The target was the DOMON domain of MOXD1 homolog 1 from Drosophila melanogaster. Its site consisted mainly of β-strands, rich in aromatic residues, and the loops beside them.

Target sequence: GLYWLKWWINANENSIYFEVTVHTRGFAGLGFSKDGRLARADMVLMWVDDATGHPNVLDCHGALHPSSGPPLQDDTQNYDVLDGKQNGTHTILKFKRKIETCDPFDIPLSADTFKVLWSIG

Starting design, a 68-residue minibinder: QTESRQNVDGYTIIATASKDDEGRYSLHIDVINDNGDDDDDDILEGLVEIYQDDNPRPTLLDAMIIRR

Folding the sequences together gives this model.
């Protein structure tokens, strides 16, 4: 597999947990789209620094693709990094966020269907 | 668990979704270069619709290959 994602909701915390394993030493993206389009999806970029081993998660607005310009950071960073490592072939990250009902860009993850943007760099 | 397949620009993209006994959802994306050679510089992205029920079913809606 190239991109493996697991998620679940902790209702007591009003939080969503994520575990991502990606066959890359670069970066991975995860996003959610309300309208089913790749453009303008809200997304998070994630990677582990090759030199330091530190995991990073950056909350941003999605451009159509990464080469169209730098991602636009949100005013607030909504993700908590729980764990992260990189081996010779894969990047592995664990993180969480609040479900949030106040942000007009958040998708309703309680819906019977939802749309996931995945990205590998 | 079920899967969805699409061919894009010489790649076969396979999405698989499942739900475990603890209610945790999984999505697995597998990408196969039909020519057998991978170009490490390619950036891949796509969109999958997932029905969140007891038998989640992925549907590949779109995929894009961005060559660096």
């Amino acid at each position: 597999g190239l991109y493996w994602l697991k998620w679940w909701i902790n209702a007591n915390e009003n939080s969503i947990y994520f575990e991502v394993t990606v066959h890359t030493r670069g970066f991975a993206g995860l996003g959610f789209s309300k309208d089913g389009r790749l453009a303008r999806a809200d997304m998070v970029l994630m990677w582990v620094d090759d030199a330091t081993g530190h995991p990073n998660v950056l909350d941003c607005h999605g451009a159509l693709h990464p080469s169209s310009g730098p991602p636009l950071q949100d005013d607030t960073q909504n993700y908590d990094v729980l764990d992260g490592k990189q081996n010779g072939t894969h990047t592995i990250l664990k993180f969480k966020r609040k479900i949030e009902t106040c942000d007009p860009f958040d998708i309703p993850l309680s819906a019977d269907t939802f749309k996931v943007l995945w990205s590998i760099g | 668990q079920t899967e969805s397949r699409q061919n894009v620009d010489g790649y076969t993209i396979i999405a698989t979704a499942s739900k475990d006994d603890e209610g945790r959802y999984s999505l697995h994306i597998d990408v196969i270069n039909d020519n057998g050679d991978d170009d490490d510089d390619d950036i891949l992205e796509g969109l999958v619709e997932i029905y969140q029920d007891d038998n989640p079913r992925p549907t590949l809606l779109d995929a894009m290959i961005i060559r660096r």

All structures and changes in binding described here came from computation, not measurement.

In the starting model, binder strand 3 paired through backbone hydrogen bonds with target L2, Y3, L5 and W7, while strand 4 paired with target F114, V116, W118 and I120. Hydrophobic binder side chains gathered around target W7 and W118. Each variant was built on the running best, initially the starting design, and compared with it. All edits were to the binder.

The I50->L variant, on strand 4, was predicted to be affinity-neutral. Isoleucine had rested against target W7 and made a backbone hydrogen bond with target F114. Leucine kept both and also leaned on F114, to no evident benefit, so the edit was dropped.

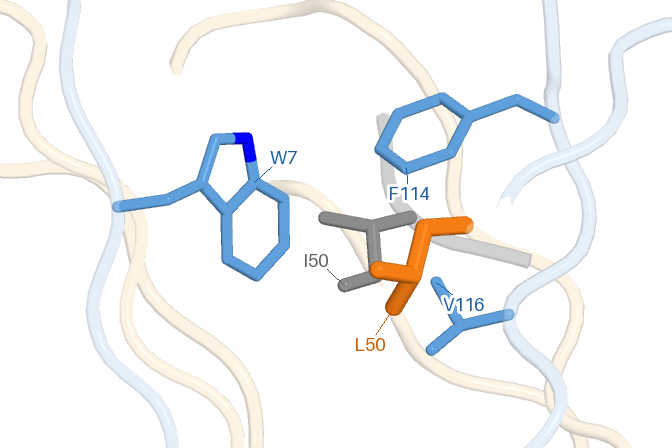
I50->L beside target W7, F114 and V116, with the old side chain gray, the new one orange and target residues blue. The close-ups each come from a single predicted structure, whose polar contacts are dashed; the description keeps to bonds found in a majority of the models.

With E45->W + V48->L + Y51->H applied, binding was expected to persist unchanged. Tryptophan extended position 45 from target S119 to L38, P66 and L117, leucine added packing against target V116 and W118, and histidine took over tyrosine's contact with target T113. Some packing was lost elsewhere, perhaps offsetting these gains, and the starting design stayed in place.

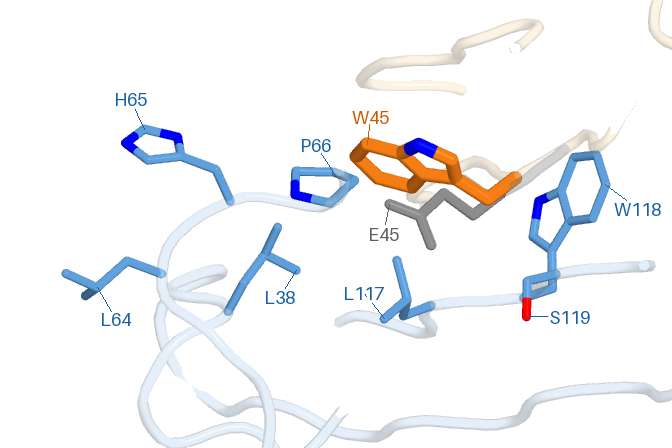
E45->W with target L38, P66, L117 and S119 among its neighbours.

When I50->M was applied, predicted binding stayed flat. Like leucine, methionine touched both target W7 and F114 and preserved the backbone bond, suggesting that the exact shape of this hydrophobic side chain mattered little. The edit was not kept.

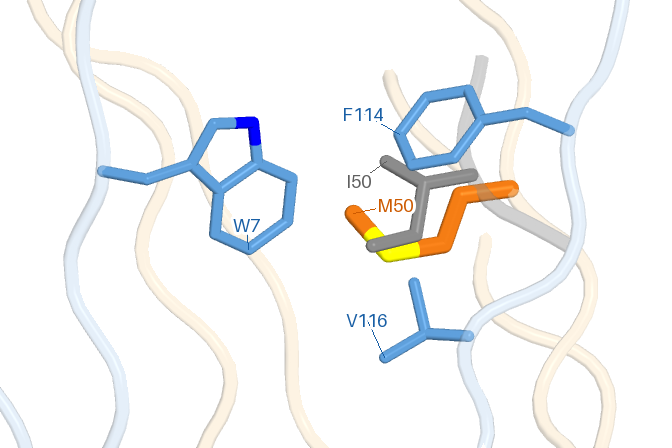
I50->M beside target W7, F114 and V116.

For modelled binding, I13->S was slightly detrimental and was set aside. Isoleucine had reached from strand 2 to target W118, whereas serine made no lasting contact with the target. A small polar side chain probably left the tryptophan ring less well covered.

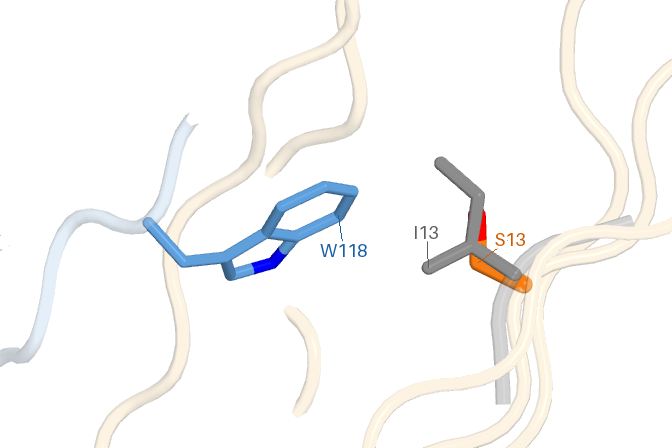
I13->S near target W118.

The H28->A variant was computed to be an affinity-neutral change. Histidine on strand 3 had lain against target G1 and W4, while alanine only grazed target Y3 and W4. The histidine ring therefore seemed dispensable, though removing it offered no reason to replace the running best.

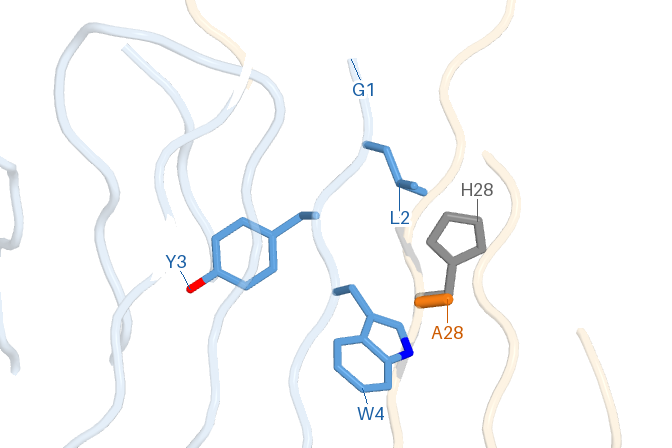
H28->A alongside target G1, L2, Y3 and W4.

With Q52->K applied, contact with the target was predicted to strengthen. In the loop after strand 4, glutamine had hydrogen-bonded to target W7 and the backbone of target L109, A111 and D112. Lysine exchanged the W7 bond for one to the backbone of target P108, and its packing spread from target F114 alone to the whole A111–F114 stretch. Its ammonium group plausibly suited the loop's carbonyl oxygens while its long stem lay along the surface. This variant became the running best.

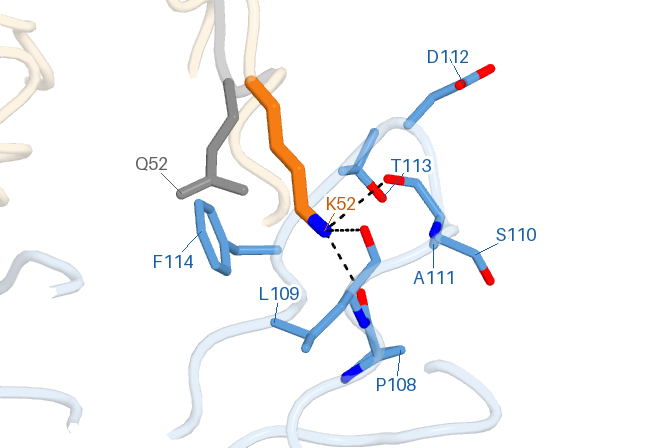
Q52->K beside the target stretch from P108 to F114.

On applying I29->A + E45->M + K52->M, computed binding held level. Alanine kept its backbone bonds but stopped packing against target Y3. Binder M45 traded target L38 for M43 and L117, while binder M52 gave up lysine's side-chain hydrogen bonds and settled against target W7 and F114. Hydrophobic packing may have compensated for those bonds, but the edits' effects could not be separated. None was carried forward.

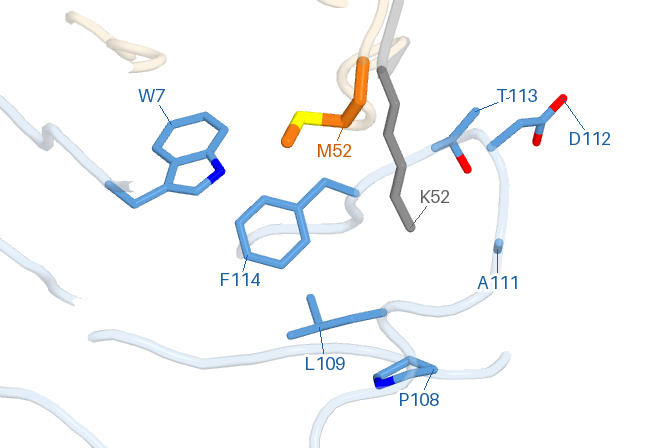
K52->M with target W7, P108, L109 and A111 through F114.

As far as predicted binding went, L44->D was detrimental. Leucine on strand 4 had packed against target W118 and I120. Aspartate kept the backbone bond to I120, but its packing shifted to target L2 and W118. A short, negatively charged side chain was probably costly to strip of water in these nonpolar surroundings. The running best kept its leucine.

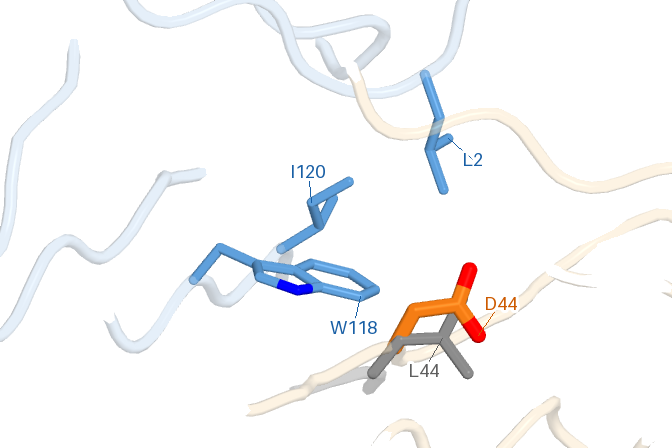
L44->D among target L2, W118 and I120.

The I50->Y variant was modelled as affinity-neutral and was not adopted. Tyrosine retained the backbone bond and lay against target W7 and F114, as leucine and methionine had. The position apparently had room for a ring without rewarding it.

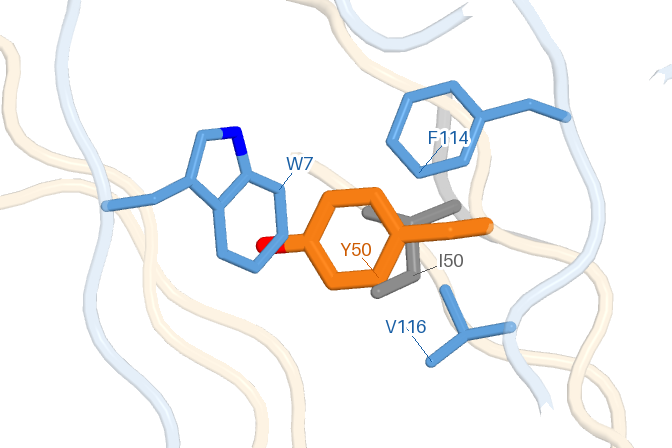
I50->Y beside target W7, F114 and V116.

After D30->T, the hold on the target was expected to remain much the same. Aspartate had hydrogen-bonded to the backbone of target G1, while threonine merely brushed target G1 and L2. Nearby, binder V31 gained a backbone bond to target G1 as binder I29 lost one to target L2. This end of the pairing seemed able to rearrange at little cost, and the edit was left behind.

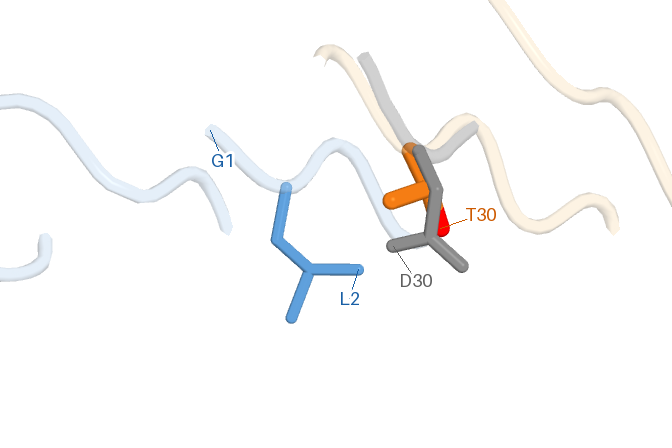
D30->T next to target G1 and L2.

When L44->K was applied, predicted binding went up. Lysine kept the contact with target W118 and the backbone bond to target I120, though it no longer packed against I120. Binder V31 also gained a backbone bond to target G1 and a contact with target W118. Unlike aspartate, lysine can lay a hydrocarbon stem or a positive charge against an aromatic ring, which may have helped, but the contacts alone did not settle the cause. K44 joined K52 in the running best.

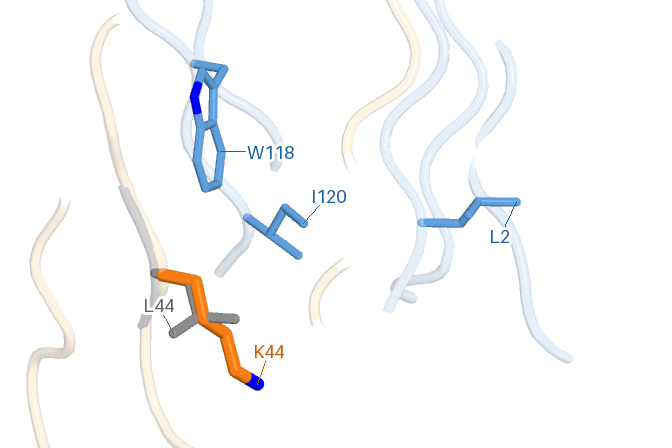
L44->K among target L2, W118 and I120.

In terms of computed binding, H28->F + K44->Y + M64->A was slightly detrimental. Phenylalanine and tyrosine preserved their predecessors' contacts with target W4 and W118, respectively. Alanine on strand 5 only skimmed target L38, where methionine had made no stable contact. Binder I13 and V31 both came away from target W118, a possible source of the loss, and the variant was discarded.

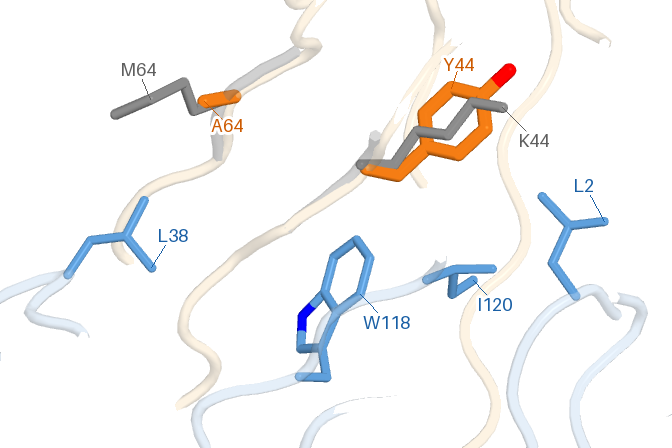
K44->Y + M64->A with target L2, L38, W118 and I120.

The I43->T + G46->W + V48->I variant was predicted to be strongly affinity-reducing. Beforehand, binder I43 had touched target G121, while binder G46 and V48 had paired with the backbone of target W118 and V116. Afterwards the binder could not be placed reliably, leaving no new contacts to interpret. Tryptophan in place of glycine might have crowded the strand pairing, although this variant could not single out one edit. All three were dropped.

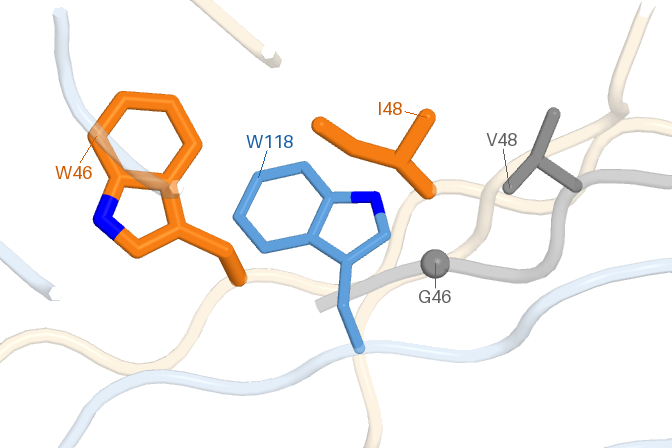
G46->W + V48->I near target W118, with the old binder superimposed on the new pose.

With K44->Y applied alone, contact with the target was expected to weaken. Tyrosine still touched target W118, kept the backbone bond to target I120 and reached target L2. However, binder I13 lost target W118 and binder V31 lost its bond to target G1, as in the earlier variant carrying this edit. The rigid ring may have disturbed its neighbours, so lysine stayed.

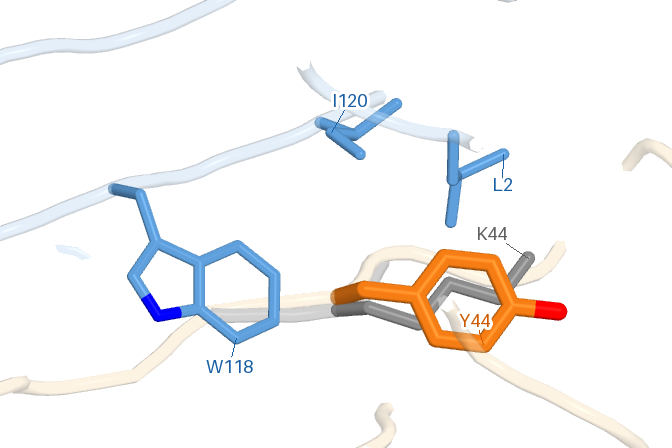
K44->Y among target L2, W118 and I120.

When Y25->N was applied, modelled binding stayed flat. Asparagine on strand 3 maintained the backbone bond and packing with target W7 but no longer reached target F114. A new salt bridge between binder D20 and target K6 may have made up the difference. The running best did not change.

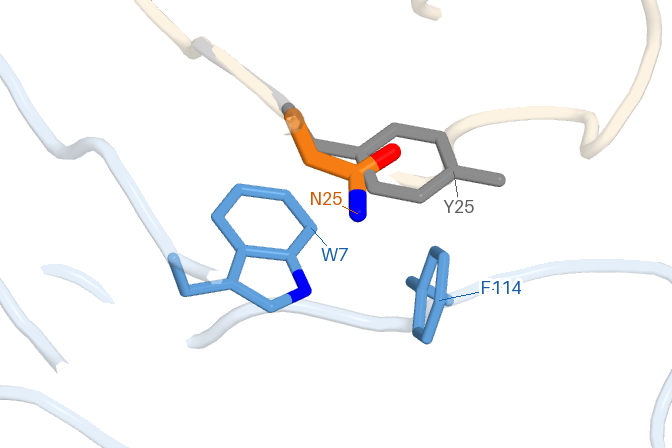
Y25->N beside target W7 and F114.

For predicted binding, G46->M was severely detrimental and was rejected. Glycine had paired with the backbone of target W118, and with methionine there the model found no trustworthy arrangement of the complex. This single edit implicated position 46 directly. Together with the tryptophan variant, it suggested that the pairing needed either the space glycine leaves or the backbone shape it allows.

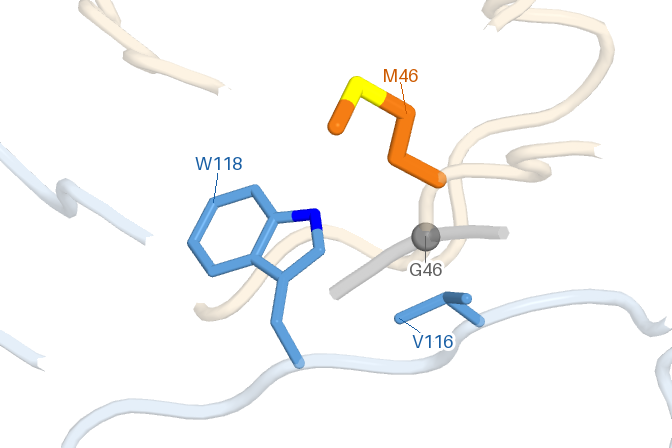
G46->M near target V116 and W118, with the old binder superimposed on the new pose.

The H28->Y + I29->V + I43->Y variant was computed to be affinity-enhancing. Binder Y28 added a hydrogen bond to the existing packing against target W4. Valine stopped packing against target Y3 but kept its backbone bond there and its contact with target W118. Binder Y43 lay against target F27, S119 and I120, whereas isoleucine had touched only target G121. Either tyrosine could have helped, though no edit was tested alone, and all three were carried forward.

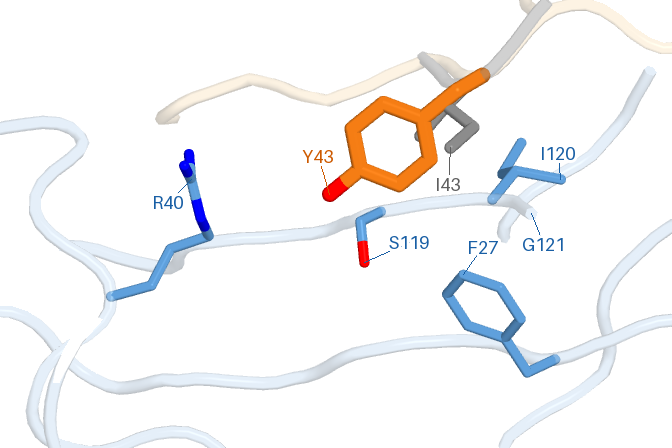
I43->Y with target F27, R40, S119, I120 and G121.

That variant was the best design overall. It carried H28->Y + I29->V + I43->Y + L44->K + Q52->K, had a confidently modelled interface, and was predicted to bind far better than the starting design.

Final sequence: QTESRQNVDGYTIIATASKDDEGRYSLYVDVINDNGDDDDDDYKEGLVEIYKDDNPRPTLLDAMIIRR

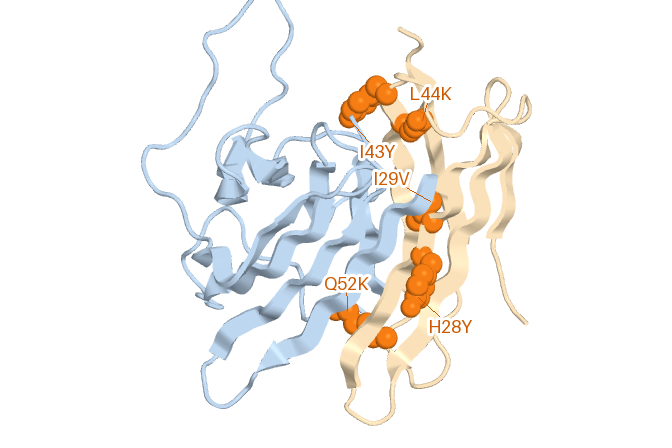
The whole final complex, with the target pale blue, the binder pale orange and side chains that differ from the start as orange spheres.

Against this target, the predictions favored a binder with two paired strands: positions 25, 27, 29 and 31 along target G1–W7, and positions 44, 46, 48 and 50 along target F114–I120. They favored glycine at binder position 46 and hydrophobic cover for target W118, supplied by binder I13, V29 and V31. Lysine was preferred at binder position 44, beside that tryptophan, and improved on glutamine at 52, facing the target's P108–D112 loop. Tyrosines at binder positions 28 and 43 were favored as a set with valine at 29.

Binder position 50 accepted varied hydrophobic or aromatic side chains, and positions 25 and 30 tolerated the polar replacements tried, but extra contacts alone did not ensure better predicted binding. The predictions argued mildly against serine at binder position 13, plainly against aspartate or tyrosine at 44, and most strongly against a bulky side chain at 46.